Side-chain swaps in a nanobody designed against acylphosphatase

A phenylalanine on a surface loop marked the site addressed on the target, an acylphosphatase from Campylobacterota. All structures and outcomes described here were computed, and none was measured by experiment.

The target sequence was: MEWYRFIIHGRVQGVFYRKFVSQALMRKQIKGYIQNLPDDTVEVVVEIFDDDFDSVMKILKEGSPLSSIDEITYEIIDDAQFNTDGFEIRY

The starting nanobody was: QVQLVESGGGSVQPGGSLRLSCVVSGYGFIIRAMGWFRQVPGKGLEWVSGIKWDSGTKYYADSVKGRFTISQDNAKNTVYLQMNSLKPEDTAMYYCAAVLLDPSTGKYQEYWGKGTQVTVSS

Here is the predicted structure of the unmutated complex.
């Protein structure tokens, strides 16, 4: 298992992106969080097996009905500054 | 000055039906999408259904497919949720939500109603 940090670029704030993505990830019982960043991007941090990567990426690309994805970047991160028992939306 | 006002909530027995309505009032906006979320006390918001305003494309959570129908009346700035075959699990506060374009800023904003209670019990 690794911690992945995704940054989603596009029309992703003010379009219910966090709500739709969080619901999809919660259904898969994935731990982590999602939040809007000040630069109009969305950050998603999840703890997943490498086998789950493609399914998470599909969820992030699908987003919400009005979202538009320009680019998704990612990195594997060390377990840093959060503790969560599930998936949460941070504000 | 934008307000979303839900109506149509109430109590019903299992297997019953209810129709929720939500009206967007105010000016200086363009409706892009509307939808419904619900919340059971002690749990997070769950998305239920949505509709793109231009195309009328409809979306449903798996838990309500085949039972709930979303529809729109563009002339009245109103979205509806027809809820059939209601189950005790559908008991929740139902919130109308809208994505509105502010033409003065070019930005999209999410607006929420105050909610309408739906209770399904014998």

Residues are numbered sequentially along each chain, not by an antibody scheme. The phenylalanine, target Phe16, followed Gln13, Gly14 and Val15 and preceded a helix bearing Arg18, Lys19 and Phe20. Nearby lay the strand residue Arg11 and a second loop carrying Pro65 and Leu66. The binder initially surrounded Phe16 with CDR3 and framework side chains, while CDR1 and CDR2 met the second loop. Each candidate was made from, and compared with, the best design so far, termed the working design.

Glu110Ile, in CDR3, was a predicted loss for binding. The glutamate had lain against target Gly14 and Phe16 and hydrogen-bonded to the backbone of Val15 and Phe16. An isoleucine side chain cannot form such bonds, which may explain the loss, although the variant could not be placed reliably.

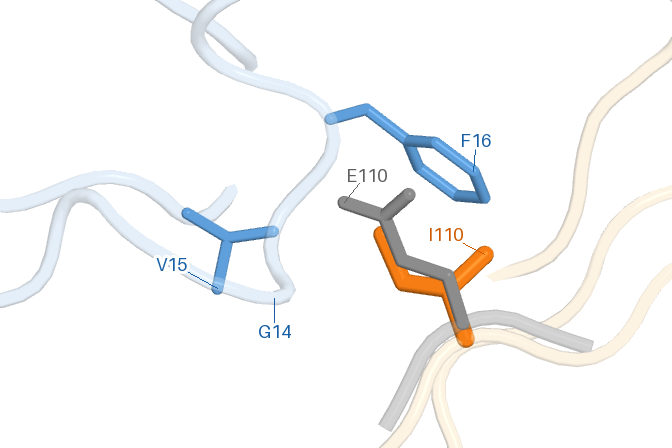
Glu110Ile laid onto the earlier pose, with the old side chain gray, the new one orange, and target Gly14, Val15 and Phe16 blue. In every panel, a dashed line is a polar contact in that particular model; only those that persist from model to model count as bonds in the text.

The variant combining Ala33Ser and Glu110Asp showed greatly improved predicted binding and became the working design. The pose shifted. In CDR1, Ala33 had touched target Leu66, whereas Ser33 hydrogen-bonded to the Gly14 backbone and met Phe16. Asp110 lacked the glutamate's backbone bonds and only grazed target Phe16 and Lys19. Binder Lys52 gained a bond to the Leu66 backbone but also approached the like-charged target Arg11. This candidate alone could not apportion credit between the swaps.

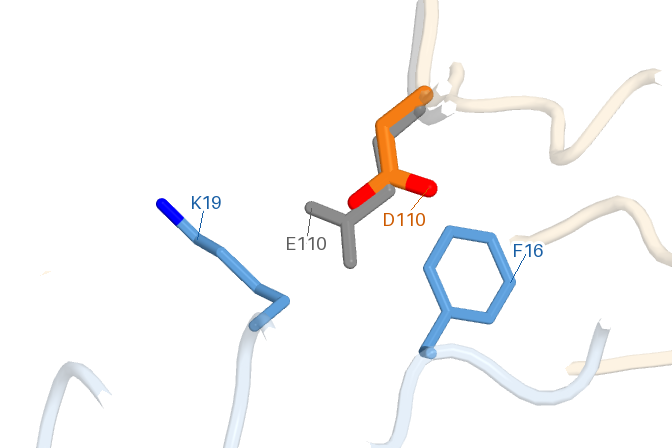
Glu110Asp beside target Phe16 and Lys19, with the old binder laid onto the new pose.

Ser33Phe was evaluated next, and the prediction was strongly unfavorable. The pose moved again, and the ring lay against target Phe16, Pro65 and Leu66, without the serine's bond to Gly14. The added hydrophobic contact apparently could not replace a small polar side chain beside the loop backbone.

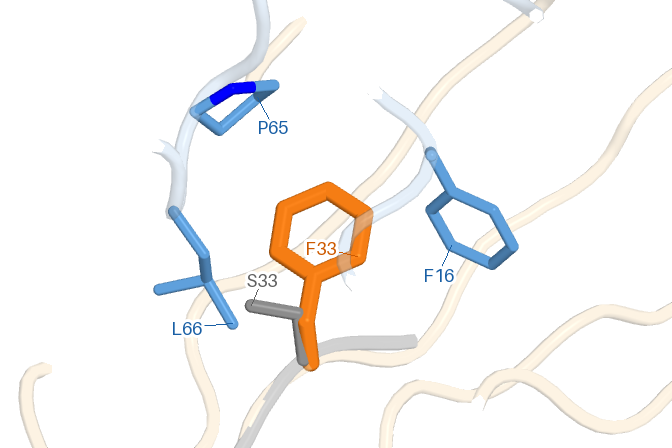
Ser33Phe among target Phe16, Pro65 and Leu66, with the old binder laid onto the new pose.

According to the model, Tyr59Phe in CDR2 moved binding neither up nor down appreciably, and it was not retained. Both rings rested on target Pro65 and Leu66, suggesting that the tyrosine hydroxyl contributed little in this design.

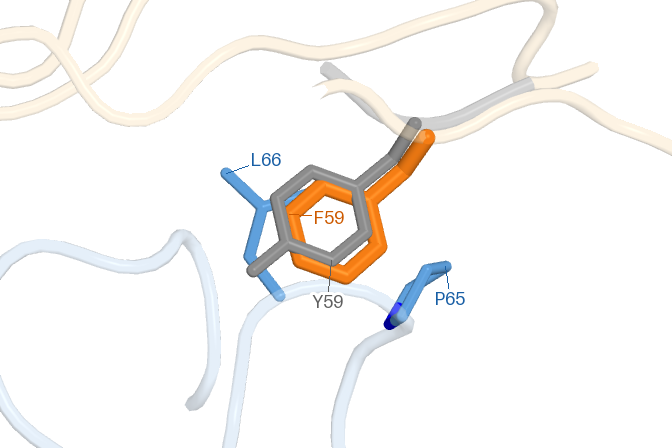
Tyr59Phe with target Pro65 and Leu66.

With Tyr108Arg in CDR3, the predicted grip on the target loosened sharply. The tyrosine had covered target Gln13 and Gly14 while its backbone bonded to Arg18. No dependable pose emerged for the variant, so the loss of the ring and repulsion from Arg18 remained only possible causes.

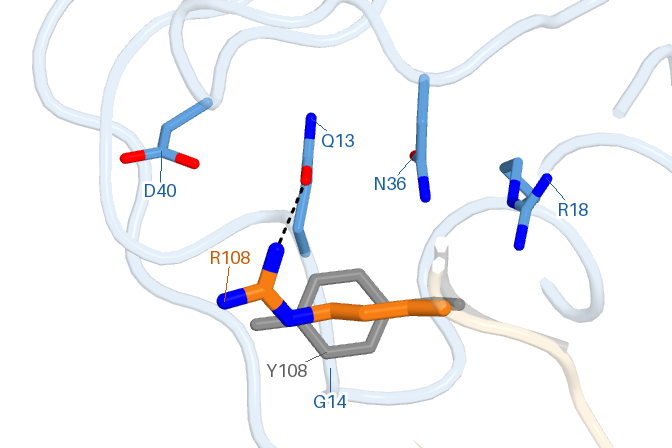
Tyr108Arg with target Gln13, Gly14, Arg18, Asn36 and Asp40.

Tyr59Arg was essentially neutral for predicted binding and was not adopted. Arginine kept the tyrosine's contact with target Leu66 but not that with Pro65. Its long aliphatic stem presumably substituted well enough for the ring.

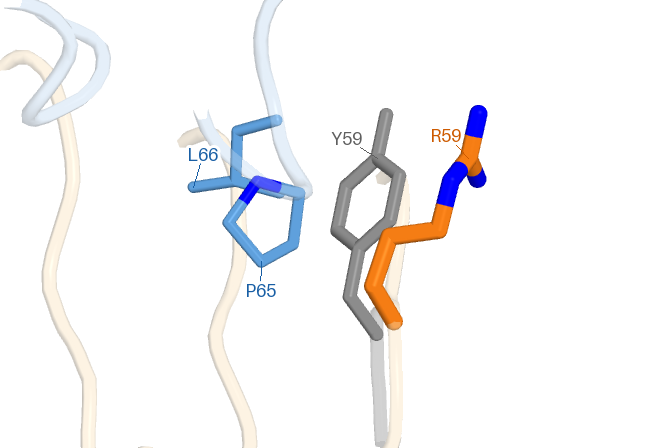
Tyr59Arg beside target Pro65 and Leu66.

The variant carrying Ala97Glu and Val99Ile showed greatly reduced predicted binding. Both original CDR3 residues had touched target Phe16, and Val99 also met Gly14, but the variant had no trustworthy placement. A charge beside the aromatic ring, extra bulk against the loop, or both could have been responsible.

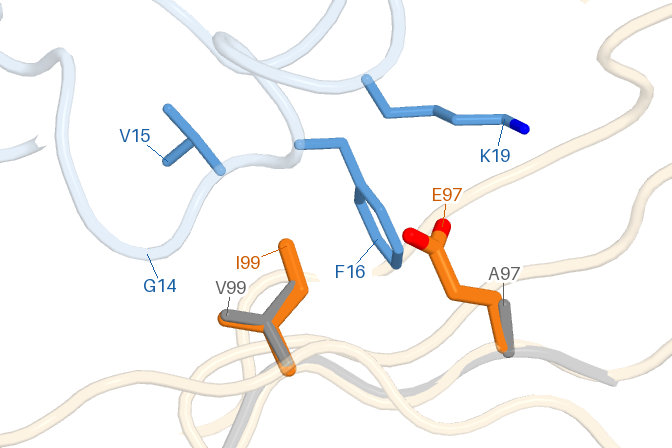
Ala97Glu and Val99Ile laid onto the earlier pose, with target Gly14, Val15, Phe16 and Lys19.

The reversion Asp110Glu was computed to be unfavorable. Either acid made only marginal contact with target Phe16 and Lys19, so the contacts did not explain the difference. Because Ser33 stayed in place, however, the comparison showed that the shorter aspartate had contributed to the earlier joint gain.

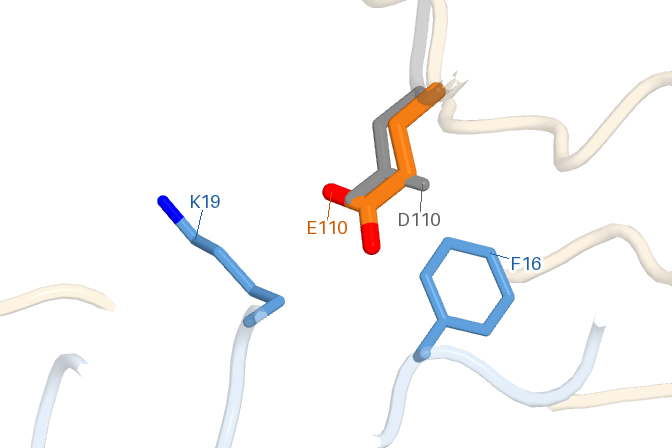
Asp110Glu near target Phe16 and Lys19.

Modelled binding moved upward after Lys52Leu in CDR2, and the swap entered the working design. The lysine had touched target Leu66 and bonded to its backbone, but held a positive charge close to Arg11. Leucine gave up the bond and nestled against both residues, while binder Trp47 also reached Leu66. Relief of repulsion, together with nonpolar contact, probably outweighed the lost hydrogen bond.

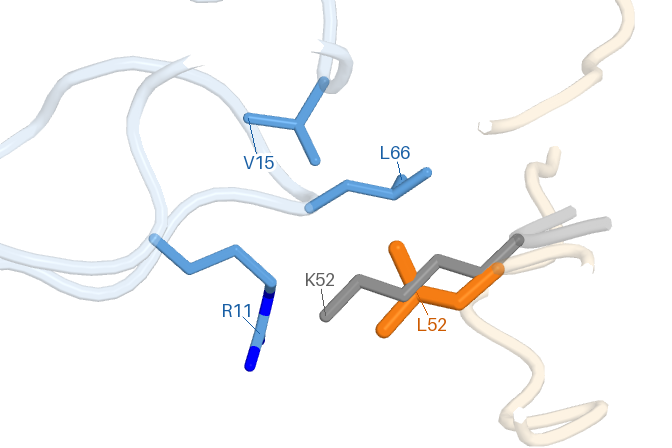
Lys52Leu with target Arg11, Val15 and Leu66.

The computed grip of the Ala97Leu variant loosened greatly. Leucine still touched target Phe16, and binder Arg32 and Phe37 gained contacts, but binder Tyr108 lost its backbone bond to Arg18 and Asp110 drew away from Phe16. The larger side chain seemed to fit only at the expense of the rest of CDR3.

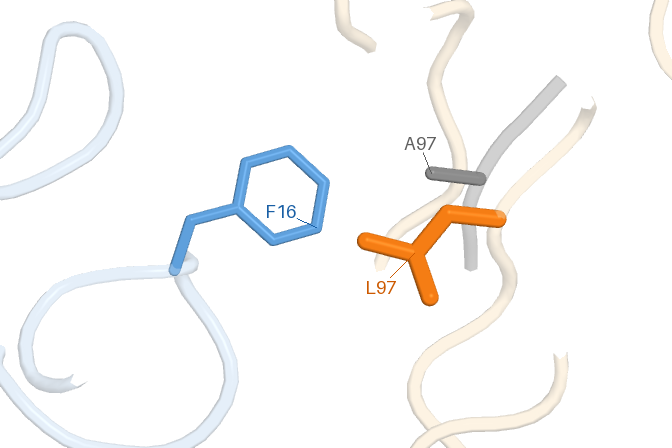
Ala97Leu beside target Phe16.

Val99Ala was a predicted gain for binding and was carried forward. Alanine preserved the valine's contacts with target Gly14 and Phe16. Binder Arg32 now settled against target Arg11 and Gly14, although framework Phe37 lost touch with Phe16. Trimming the branched side chain may have let the target loop sit closer to CDR1.

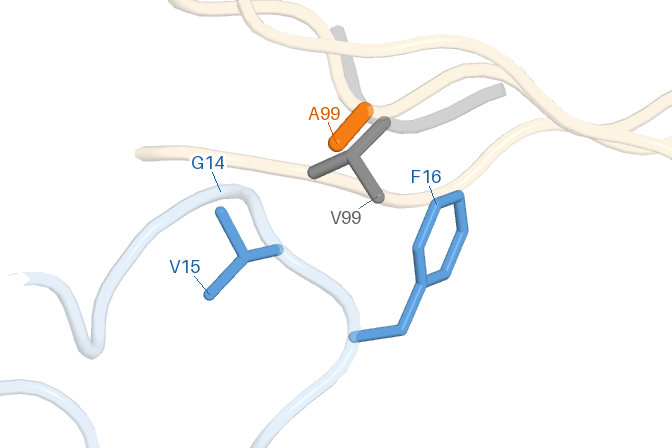
Val99Ala with target Gly14, Val15 and Phe16.

The Leu52Val variant showed reduced binding in the model. Valine maintained contact with target Leu66 but no longer reached Arg11. Hydrophobic character alone therefore seemed insufficient here, and the extra length of leucine was probably needed to span the strand and the loop.

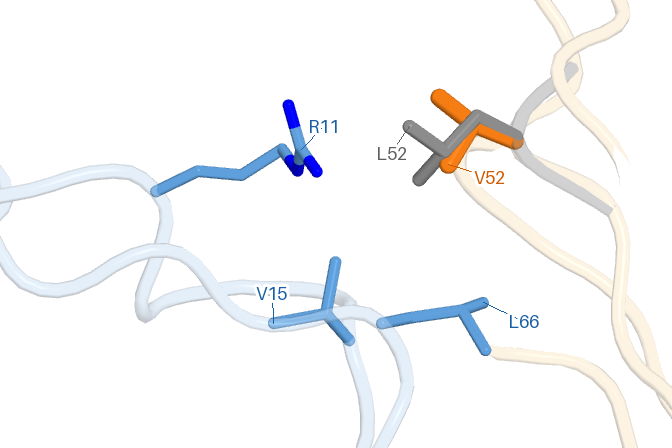
Leu52Val with target Arg11, Val15 and Leu66.

Tyr59Glu was judged about neutral for predicted binding, and tyrosine stayed. By this stage the tyrosine hydrogen-bonded to target Arg11 as well as touching Leu66. Glutamate lacked that bond and lay along Pro65 and Leu66, forming no salt bridge with the arginine despite its opposite charge. The bond thus appeared dispensable.

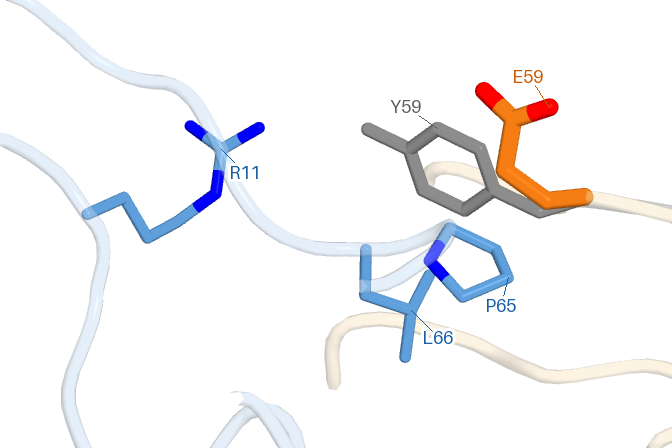
Tyr59Glu with target Arg11, Pro65 and Leu66.

After Arg32Pro in CDR1, modelled binding moved downward. The arginine had contacted target Arg11 and Gly14 and hydrogen-bonded to the Gln13 backbone, whereas proline kept only the Gly14 contact. The short, cyclic residue presumably lacked the reach and the hydrogen-bond donors to do the same work.

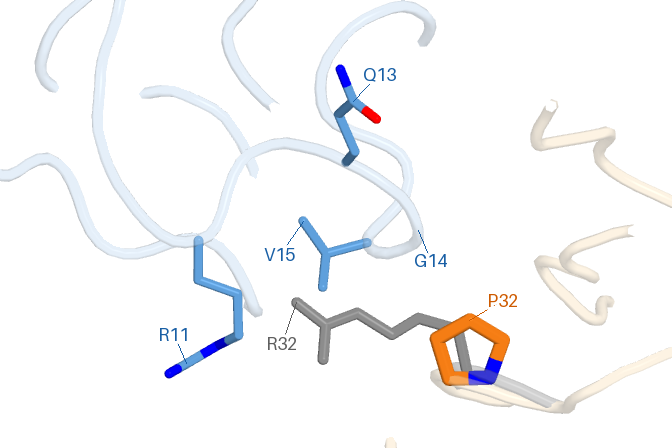
Arg32Pro with target Arg11, Gln13, Gly14 and Val15.

Ala99Asn loosened the predicted grip. Asparagine met target Gly14 and Phe16 as alanine had, and binder Phe37 even regained Phe16, so the contacts offered no clear cause. Since valine had also fared worse than alanine, a preference for small size was the simplest inference.

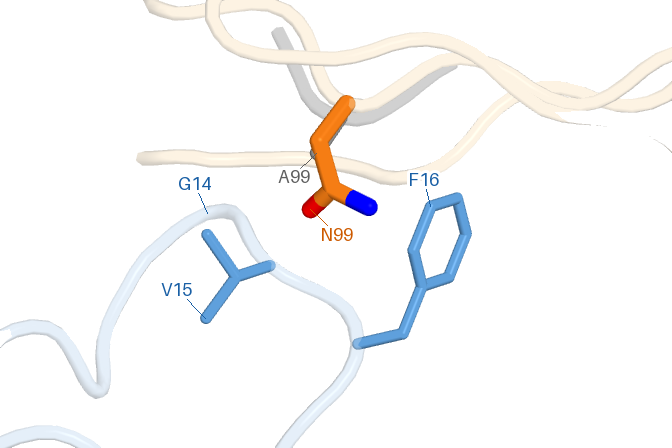
Ala99Asn beside target Gly14, Val15 and Phe16.

Ile51Trp together with Tyr108Glu was a large predicted loss for binding. Binder position 51 only skimmed target Leu66 before and after. Glu108 kept the Gly14 contact and the backbone bond to Arg18, adding a salt bridge to Arg18 and hydrogen bonds to target Asn36 and the Gly14 backbone. Contact with Gln13 disappeared, however, and binder Arg32 and Trp47 lost Arg11 and Leu66, respectively. The new polar bonds may not have repaid the cost of stripping water from a carboxylate, or the bulky tryptophan may have disturbed CDR2; the two effects were not separated.

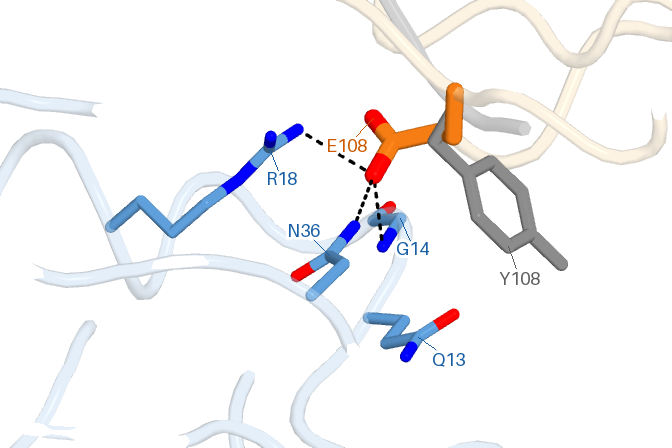
Tyr108Glu with target Gln13, Gly14, Arg18 and Asn36.

The candidate with Ser33Lys and Gly50Ala showed far weaker predicted binding. Ser33 had bonded to the target Gly14 backbone, while Gly50 in CDR2 scarcely reached Leu66. The variant could not be positioned with confidence. Crowding by the long lysine was plausible, but an effect of the added methyl group at position 50 could not be excluded.

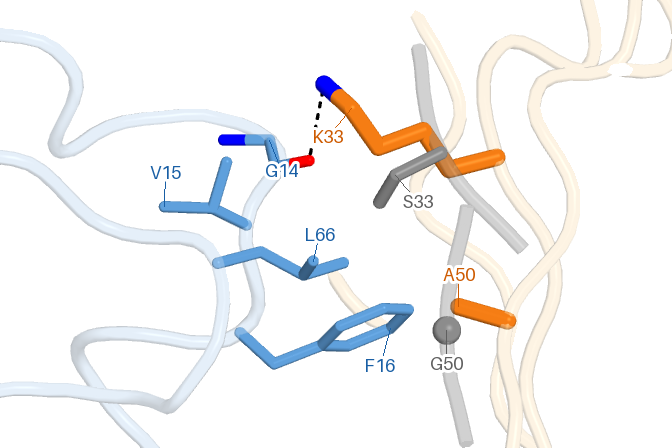
Ser33Lys and Gly50Ala with target Gly14, Val15, Phe16 and Leu66.

For Ser33Asn, the computed verdict was strongly unfavorable. Asparagine preserved the bond to the target Gly14 backbone and also touched Leu66. Yet binder Leu52 and Tyr59 both lost their hold on target Arg11, and Ala99 parted from Phe16. The hydrogen bond was apparently not enough, since even modest extra bulk seemed to unsettle neighboring contacts.

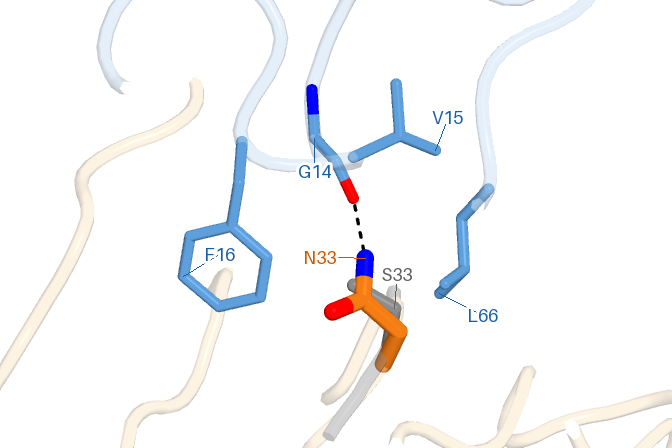
Ser33Asn with target Gly14, Val15, Phe16 and Leu66.

With Ser33Arg, modelled binding fell steeply. Where serine had bonded to target Gly14, arginine yielded no credible arrangement of the complex. Aromatic, amide and basic replacements had now all fared poorly, which pointed to limited room as the common cause.

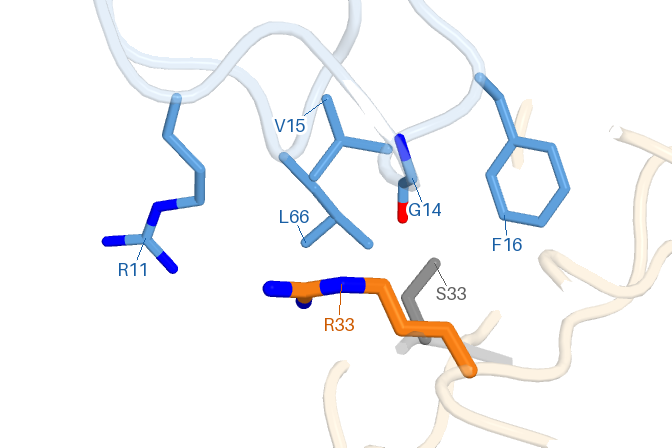
Ser33Arg with target Arg11, Gly14, Val15, Phe16 and Leu66.

The best design overall carried Ala33Ser, Lys52Leu, Val99Ala and Glu110Asp. It was predicted to bind far better than the starting nanobody, and its interface was modelled with confidence.

Its sequence was: QVQLVESGGGSVQPGGSLRLSCVVSGYGFIIRSMGWFRQVPGKGLEWVSGILWDSGTKYYADSVKGRFTISQDNAKNTVYLQMNSLKPEDTAMYYCAAALLDPSTGKYQDYWGKGTQVTVSS

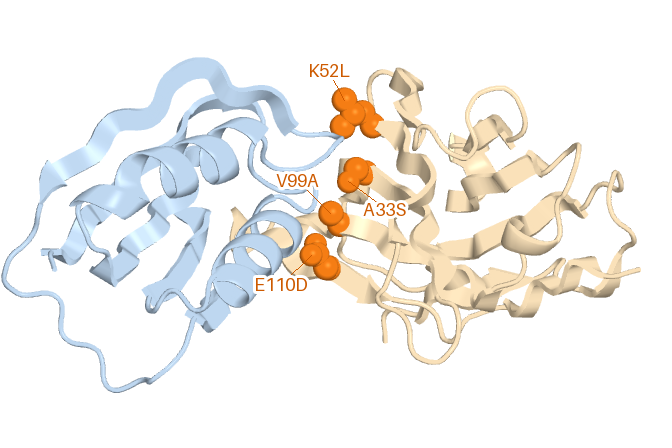
The final complex, with the target pale blue, the binder pale orange and the side chains that differ from the start as orange spheres.

Taken together, the predictions favored a binder that met the target loop from Gln13 to Phe16 with small side chains: serine at position 33 to bond to the Gly14 backbone, and alanines at 97 and 99 against Phe16. Aspartate was preferred to glutamate at 110 once Ser33 was present. Larger residues flanked this center, with binder Arg32 bonding to the Gln13 backbone and Tyr108 covering Gln13 and Gly14. Position 52 was best served by leucine, uncharged and long enough to touch both target Arg11 and Leu66.

The framework supplied further contacts that were never varied, with binder Phe37 and Trp47 on target Phe20, Trp47 also on Pro65 and Leu66, and Trp112 on Lys19. Binder position 59 tolerated aromatic, basic and acidic side chains alike. The predictions argued against added bulk at 33, 97 or 99, lysine at 52 beside target Arg11, proline at 32, and arginine, or less certainly glutamate, in place of Tyr108.